# Mutating a minibinder against a Streptomyces RICIN domain protein

The target is a RICIN domain-containing protein from an unclassified Streptomyces, possibly just one domain of it.

Target sequence: MGTKRCLAVPNDSTANGTQLFQWTCSNGTEQLWRLENVAGGNGDRYIVRNSNSQKCLAMPGASVEDGVQAIQWACSGDDEQVWIHDSIGRVRNLHSGKCLVVPSGSTTIGTRVIQWPCTTGDEQKWTW

Starting binder: QRIVRLRLVGNGDGPVNESDPYSGLDMYDYEQLAAFMKANPQATEEDIAAFARRLREEKRARAQ

Predicted starting complex, target first:
Amino acid sequence: MGTKRCLAVPNDSTANGTQLFQWTCSNGTEQLWRLENVAGGNGDRYIVRNSNSQKCLAMPGASVEDGVQAIQWACSGDDEQVWIHDSIGRVRNLHSGKCLVVPSGSTTIGTRVIQWPCTTGDEQKWTW
Amino acid sequence: QRIVRLRLVGNGDGPVNESDPYSGLDMYDYEQLAAFMKANPQATEEDIAAFARRLREEKRARAQ
Repeated sequence: MGTKRCLAVPNDSTANGTQLFQWTCSNGTEQLWRLENVAGGNGDRYIVRNSNSQKCLAMPGASVEDGVQAIQWACSGDDEQVWIHDSIGRVRNLHSGKCLVVPSGSTTIGTRVIQWPCTTGDEQKWTW
Repeated sequence: QRIVRLRLVGNGDGPVNESDPYSGLDMYDYEQLAAFMKANPQATEEDIAAFARRLREEKRARAQ
């Protein structure tokens, strides 16, 4: 459906530090991710590996700050690359405790995927 | 189960979903929301959603 949005790496980038965006959902490998369970928690912790680049969903510099855009980075297994998918669909960074969000009302950053304090809004809920 | 898309539940840059109090908020609104949550650590989800609705109403009033 043309209104569906997915987490994607732009321009088929394979570079470390490439910032991530929402994009119209497709079968492109840049928006396909391998979920790899990691030990700990209640079985809800994942490394999220991009199928195009083989890099991992990460917060840059292990940032705990609000509004920082998620990136792809060489997979390390460190906590800023470990994500928790909770019972209502939020994707929370193990290191920062913050959730992946699309700030839908901003024209300058409305396509970006950032970390932010967790709420129950649909713009921070993700299905997989 | 091993290769997926992470599909956003909300509409993202699409139409505002009126039933979701957080839909359509911009970064200024998000900053105000984060400050509210920090100042009110005992706020319930209903309290936070009500604040978000007020922010959206105020944003619309400024746009008139």

All structures and outcomes here are computed by a prediction model, not measured, and real binding may differ.

## Arg7Lys/Tyr30Phe

Binder Arg7 lies against target Lys4, Cys6 and Cys25, while Tyr30 rests on target Val101, Pro103 and Trp116. The variant is a poorer predicted binder than the starting design, which stays. Lys7 loses target Lys4 and Cys25, and Phe30 loses target Val101 and a hydrogen bond to Trp116. Either loss could matter.

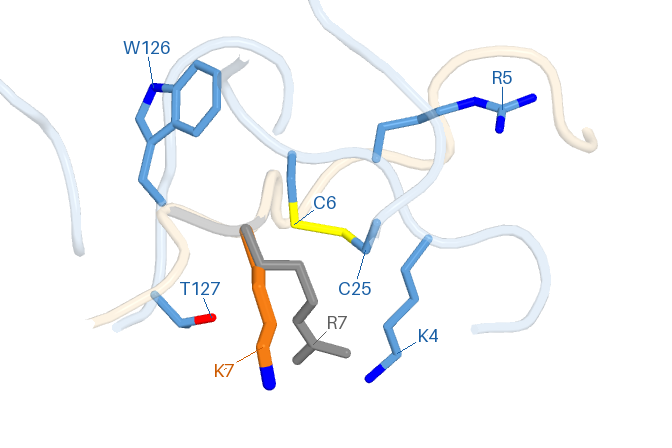
Arg7Lys near target Lys4, Cys6 and Cys25, with the old side chain gray, the new one orange and target residues blue. Here and below, any dashes link polar atoms that lie close in one sampled model; only those that persist from model to model count as bonds in the text.

## Leu8Trp/Met37Lys

The binder's Leu8 touches target Arg5, Val102, Glu123 and Trp126; its Met37 touches target Pro117 and Thr119. This pair comes out ahead in the prediction and becomes the working design. Trp8 keeps leucine's contacts, reaches target Ser104 and hydrogen-bonds to the Glu123 backbone. Lys37 forms a salt bridge with target Asp66. Fuller packing and charge pairing may both contribute.

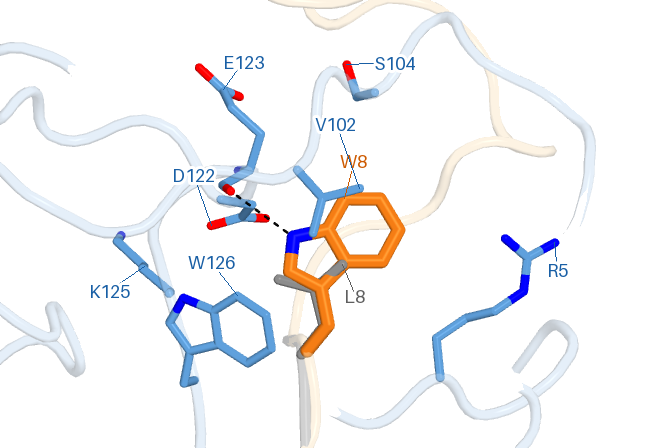
Leu8Trp among target Arg5, Val102, Glu123 and Trp126.

## Gln1Arg/Arg5Lys/Leu33Phe

Binder Gln1 meets target Arg34 and Glu36, Arg5 hydrogen-bonds to target Asn27 and the Ser26 backbone, and Leu33 touches target Trp116. The variant scores far below the working design and is dropped. The model cannot place it reliably. Lysine may be unable to reproduce arginine's hydrogen bonds, though the other mutations could share the blame.

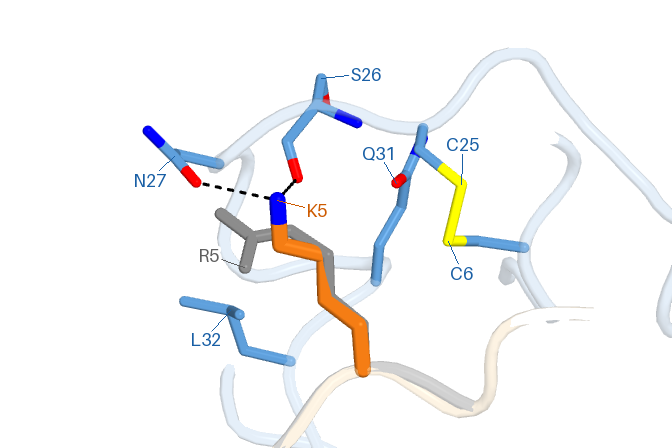
Arg5Lys beside target Ser26 and Asn27.

## Arg2Leu/Gly24Val/Asp26Ile

The binder's Arg2 pairs with the backbone of target Leu35 and touches Trp128. In a binder loop, Gly24 hydrogen-bonds to target Ser104 and Asp26 contacts target Gly105. A much poorer predicted binder results, with no dependable pose, and is set aside. Branched side chains might obstruct the backbone shape this loop needs.

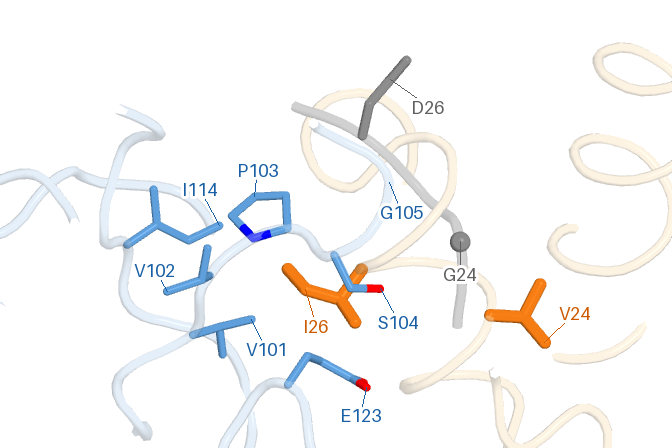
Gly24Val/Asp26Ile near target Ser104 and Gly105, with the variant laid onto the earlier design's pose.

## Arg5Glu/Tyr30Phe/Lys38Arg

Binder Arg5 bonds to target Ser26 and Asn27, Tyr30 covers target Val101, Pro103, Ile114 and Trp116, and Lys38 grazes target Glu65. The prediction puts this variant far behind, leaving the working design unchanged. Glu5 retains only target Cys6, Phe30 again loses target Val101, and Arg38 finds no lasting partner. Glutamate's side chain cannot donate hydrogen bonds as arginine's does, a likely cost.

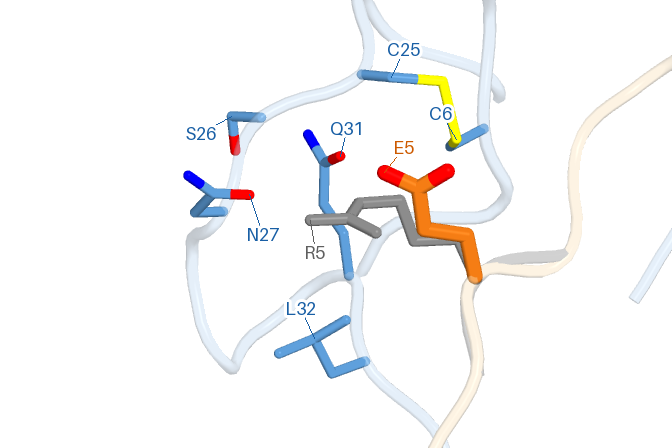
Arg5Glu near target Cys6, Ser26 and Asn27.

## Arg2Ala/Arg5Lys/Leu6Gln

Binder Arg2 and Leu6 pair with the backbones of target Leu35 and Leu7, respectively, and Arg5 bonds to target Ser26 and Asn27. Leu6 also nestles against target Trp33 and Trp128. Scoring far below the working design, the variant is discarded. All three positions switch backbone partners, to target Trp33, Thr127 and Arg5 in turn. The strand has slipped, perhaps partly because polar glutamine suits leucine's hydrophobic site poorly.

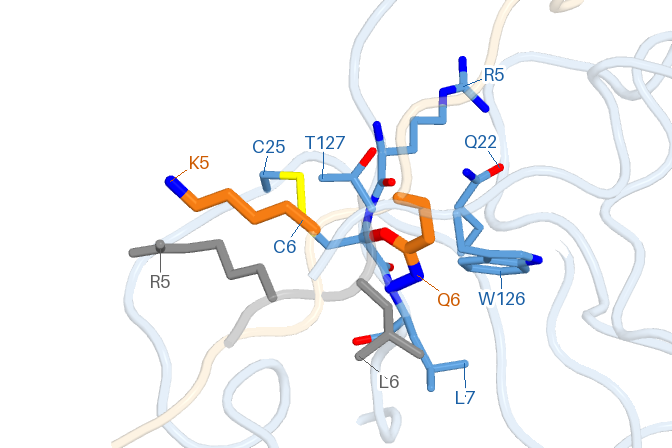
Arg5Lys/Leu6Gln near target Arg5, Cys6 and Thr127, with the old binder laid onto the new pose.

## Arg5Lys/Tyr30Ala

These mutations replace the binder arginine bonded to target Ser26 and Asn27 and the tyrosine covering the patch around target Trp116. The variant comes out far behind in the prediction and is not kept. No trustworthy pose emerges, plausibly because separate anchors weaken together.

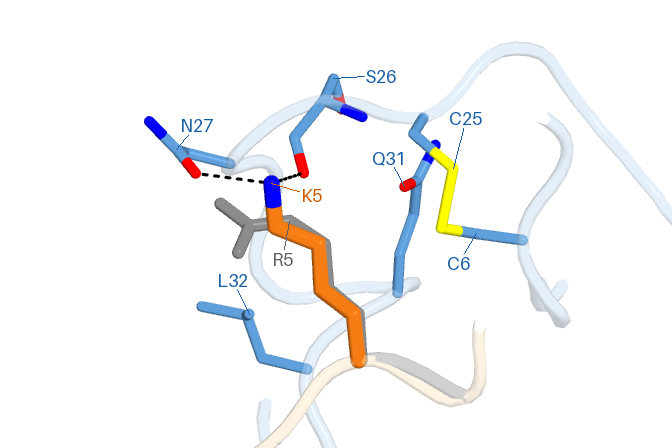
Arg5Lys with target Cys6, Ser26, Asn27 and Leu32.

## Leu25Gln/Met27Val

Binder Leu25 makes backbone hydrogen bonds with target Ser104 and Gly105, and Met27 leans on target Arg112 and Ile114. This is a far poorer predicted binder, so the working design stands. The pose shifts, Gln25 only brushes target Ser104, and Val27 has no stable contact. Valine may be too short to replace methionine.

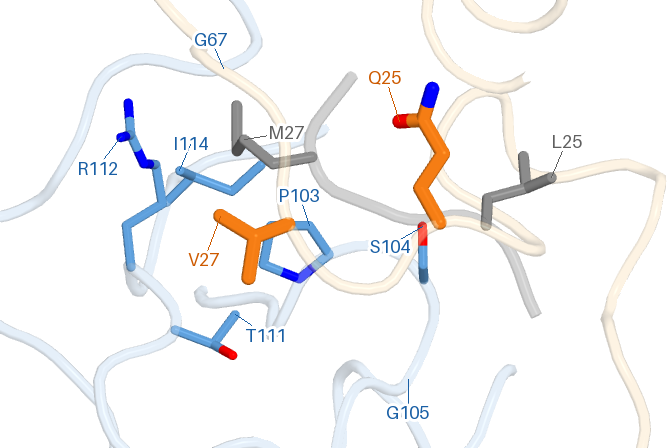
Leu25Gln/Met27Val near target Ser104, Gly105, Arg112 and Ile114.

## Arg5Lys/Trp8Asp/Tyr30Val

In the binder, Arg5 engages target Ser26 and Asn27, Trp8 sits among target Val102, Glu123 and Trp126, and Tyr30 lies on target Trp116 and its hydrophobic neighbors. The variant scores far below the working design and is abandoned. Its placement is uncertain. Both aromatic rings are gone, and aspartate could also repel target Glu123.

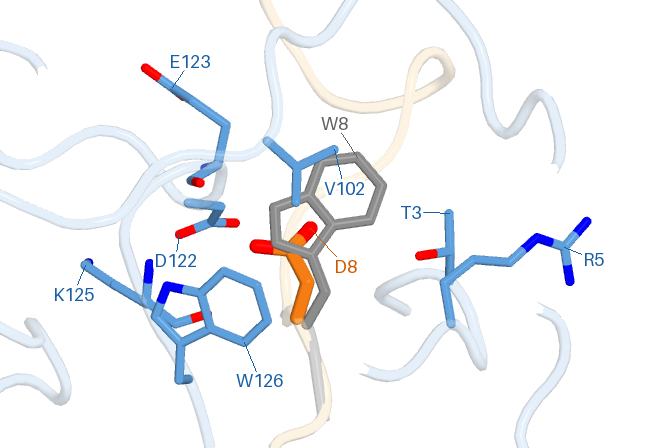
Trp8Asp near target Val102, Glu123 and Trp126.

## Leu6Tyr/Lys37Leu

Binder Leu6 contacts target Leu7, Trp33 and Trp128, while Lys37 pairs with target Asp66. In the prediction the variant falls far behind, and neither mutation is kept. Tyr6 reaches further, touching target Leu35, Val48 and Val91 and hydrogen-bonding to His85. Leu37 trades the salt bridge for contact with target Pro117. That trade, or crowding by tyrosine, may outweigh the added packing.

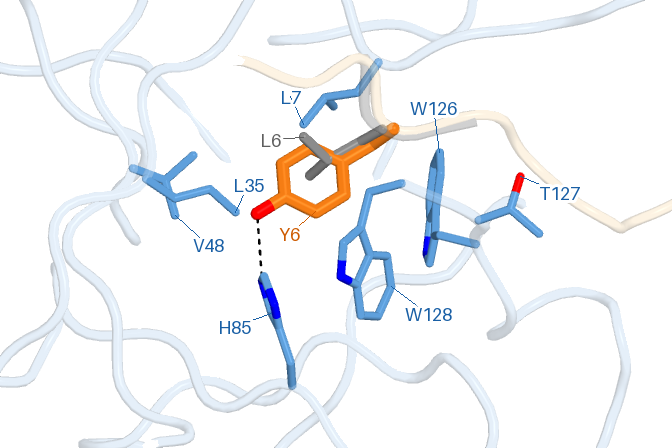
Leu6Tyr among target Leu7, Val48, His85 and Trp128.

## Gly12Val/Ala34Val/Ile48Thr

Binder Gly12 skims target Ser104, Ala34 touches target Trp116, and Ile48 has no consistent partner. The combination is a better predicted binder and becomes the working design. Val12 packs against target Arg5 and Thr107, Val34 stays on target Trp116, and Thr48 just reaches that ring. Binder Tyr22 now touches it too. Modest added packing probably helps, but no mutation is tested alone.

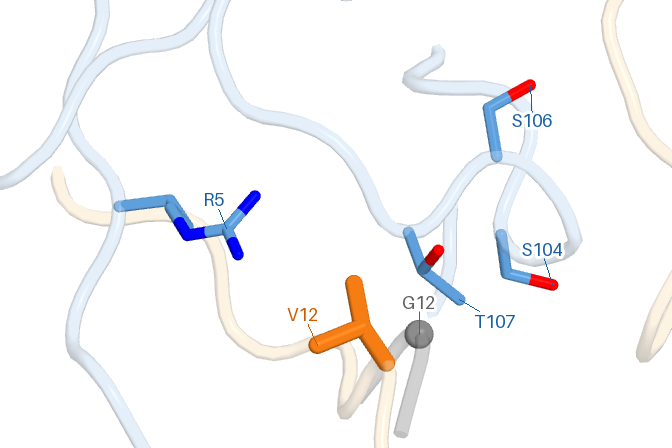
Gly12Val beside target Arg5 and Thr107.

## Arg5Tyr/Val34Lys

The binder's Arg5 bonds to target Ser26 and Asn27, and its Val34 rests on target Trp116. The variant scores below the new working design and is dropped. Tyr5 preserves those hydrogen bonds, and Lys34 adds a salt bridge to target Glu65. However, binder Val12, Tyr22 and Asp26 lose target Thr107, Trp116 and Ser106, respectively, which may cancel the local gain.

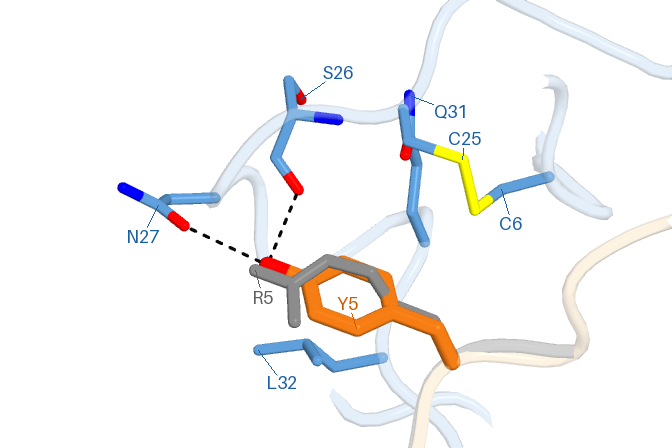
Arg5Tyr near target Ser26, Asn27, Gln31 and Leu32.

## Trp8Leu/Pro15Glu/Val34Met

Binder Trp8 spans target Arg5, Ser104 and Glu123, Pro15 makes no lasting contact, and Val34 touches target Trp116. The result is a much poorer predicted binder, and the working design remains. Leu8 gives up packing on target Arg5 and Ser104 and the hydrogen bond to the Glu123 backbone. Glu15 finds no partner, Met34 adds target Gly67, and binder Gly24 and Asp26 lose their hold. This supports a role for tryptophan without isolating it.

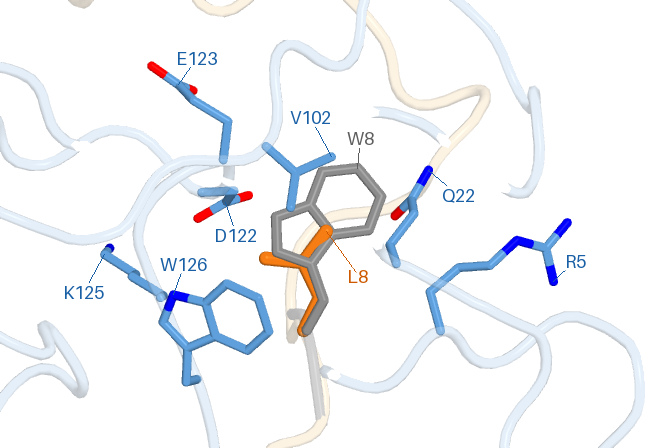
Trp8Leu among target Arg5, Val102, Glu123 and Trp126.

## Val4Phe/Leu6Phe

Binder Val4 touches target Leu35 and Trp128, next to Leu6 on target Leu7, Trp33 and Trp128. The pair comes out behind in the prediction and is not adopted. Phe4 keeps valine's contacts, while Phe6 exchanges target Trp33 for Leu35 and Val48. Neighboring rings may be too bulky here.

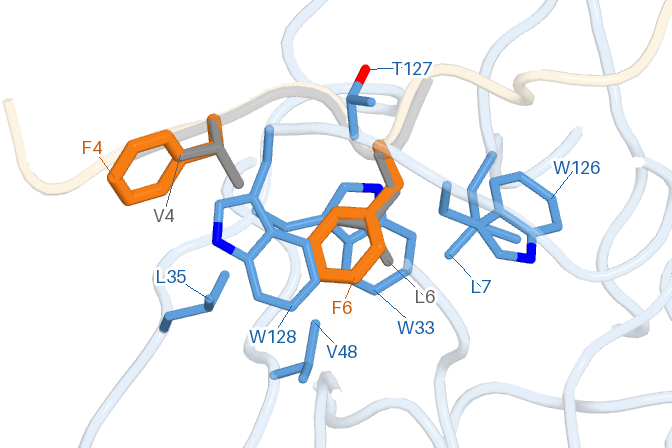
Val4Phe/Leu6Phe against target Trp33, Leu35 and Trp128.

## Leu6Ile/Tyr30Leu

Binder Leu6 lies by target Trp33 and Trp128, and Tyr30 spans target Val101, Pro103, Ile114 and Trp116. This variant scores far below the working design, which is retained. Ile6 keeps leucine's contacts and adds target Trp126, but Leu30 loses target Val101 and Ile114. Reduced coverage of that patch seems the likelier cause.

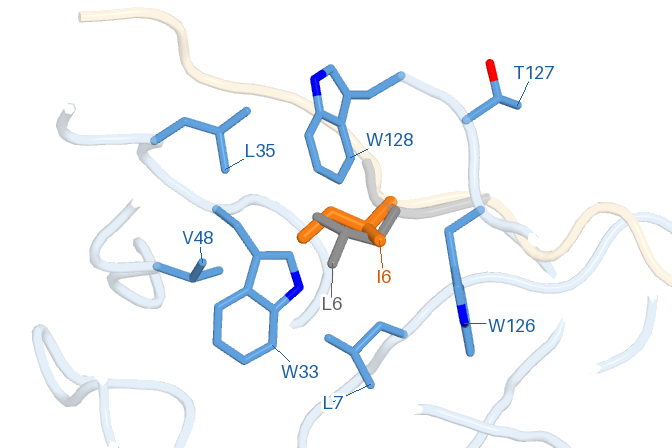
Leu6Ile near target Trp33, Trp126 and Trp128.

## Arg7Gln/Leu25Phe

Binder Arg7 touches target Cys6 and the similarly charged Lys4; Leu25 pairs with the backbone of target Ser104 and Gly105. The prediction leaves the variant far behind, and it is discarded. Both new residues keep their contacts, and glutamine removes the like-charge pairing. Binder Met27 loses a hydrogen bond to target Ser106, but the contacts hardly explain so large a drop.

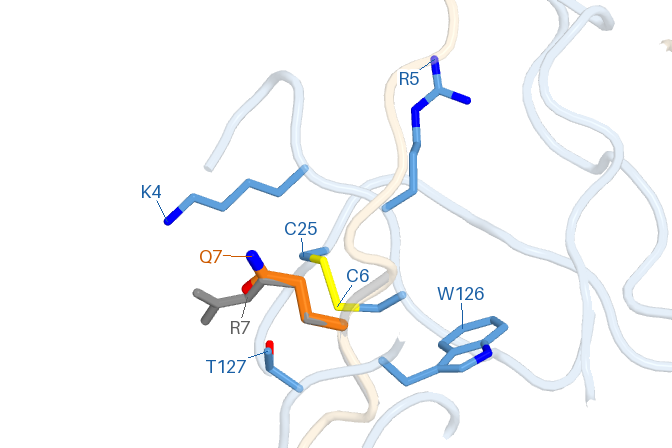
Arg7Gln beside target Lys4, Cys6 and Thr127.

## Ile3Met/Asp20Arg/Tyr22Phe

Binder Ile3 touches target Leu32 and Arg34, Asp20 sits near the similarly charged target Glu123, and Tyr22 meets target Trp116 and Thr119. The variant is a far poorer predicted binder and is not carried forward. Met3 and Phe22 keep their partners, Arg20 hydrogen-bonds to target Thr120, and binder Val12 loses target Thr107. These changes offer no clear explanation.

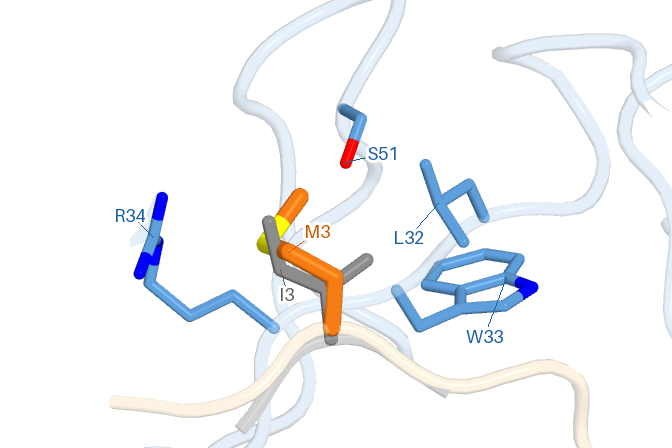
Ile3Met against target Leu32 and Arg34.

## The final design and what the target favors

The best design carries Leu8Trp/Gly12Val/Ala34Val/Met37Lys/Ile48Thr. It is a far better predicted binder than the start, with a confidently modelled interface.

Final binder: QRIVRLRWVGNVDGPVNESDPYSGLDMYDYEQLVAFKKANPQATEEDTAAFARRLREEKRARAQ

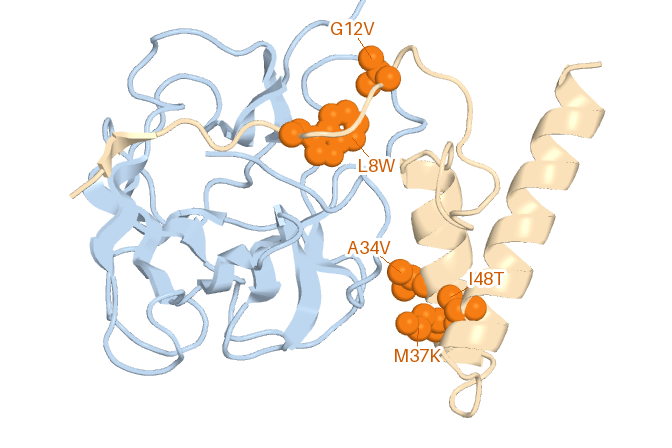
The final complex, with the target pale blue, the binder pale orange and side chains that differ from the start as orange spheres.

Because mutations come in groups, single-position preferences are inferences. The predictions favor an extended binder segment, residues 2 to 10, whose backbone hydrogen-bonds to the target. Along it, they favor medium-sized aliphatic side chains at 4 and 6 against target Trp128, arginine at 5 bonding to target Ser26 and Asn27, and tryptophan at 8 beside target Val102 and Trp126. Valine at 12 adds packing nearby.

Further along, they favor keeping binder residues 24 to 26 against target Ser104 to Ser106, methionine at 27 on target Arg112 and Ile114, and tyrosine at 30 across target Val101, Pro103, Ile114 and Trp116. A small hydrophobic residue at 34 suits target Trp116, and lysine at 37 suits target Asp66.

The predictions argue against replacing binder Arg5, shrinking Trp8 or Tyr30, putting polar or aromatic residues at 6, and altering the loop from 24 to 26. Added contacts and the removal of like-charge pairs do not reliably improve predicted binding.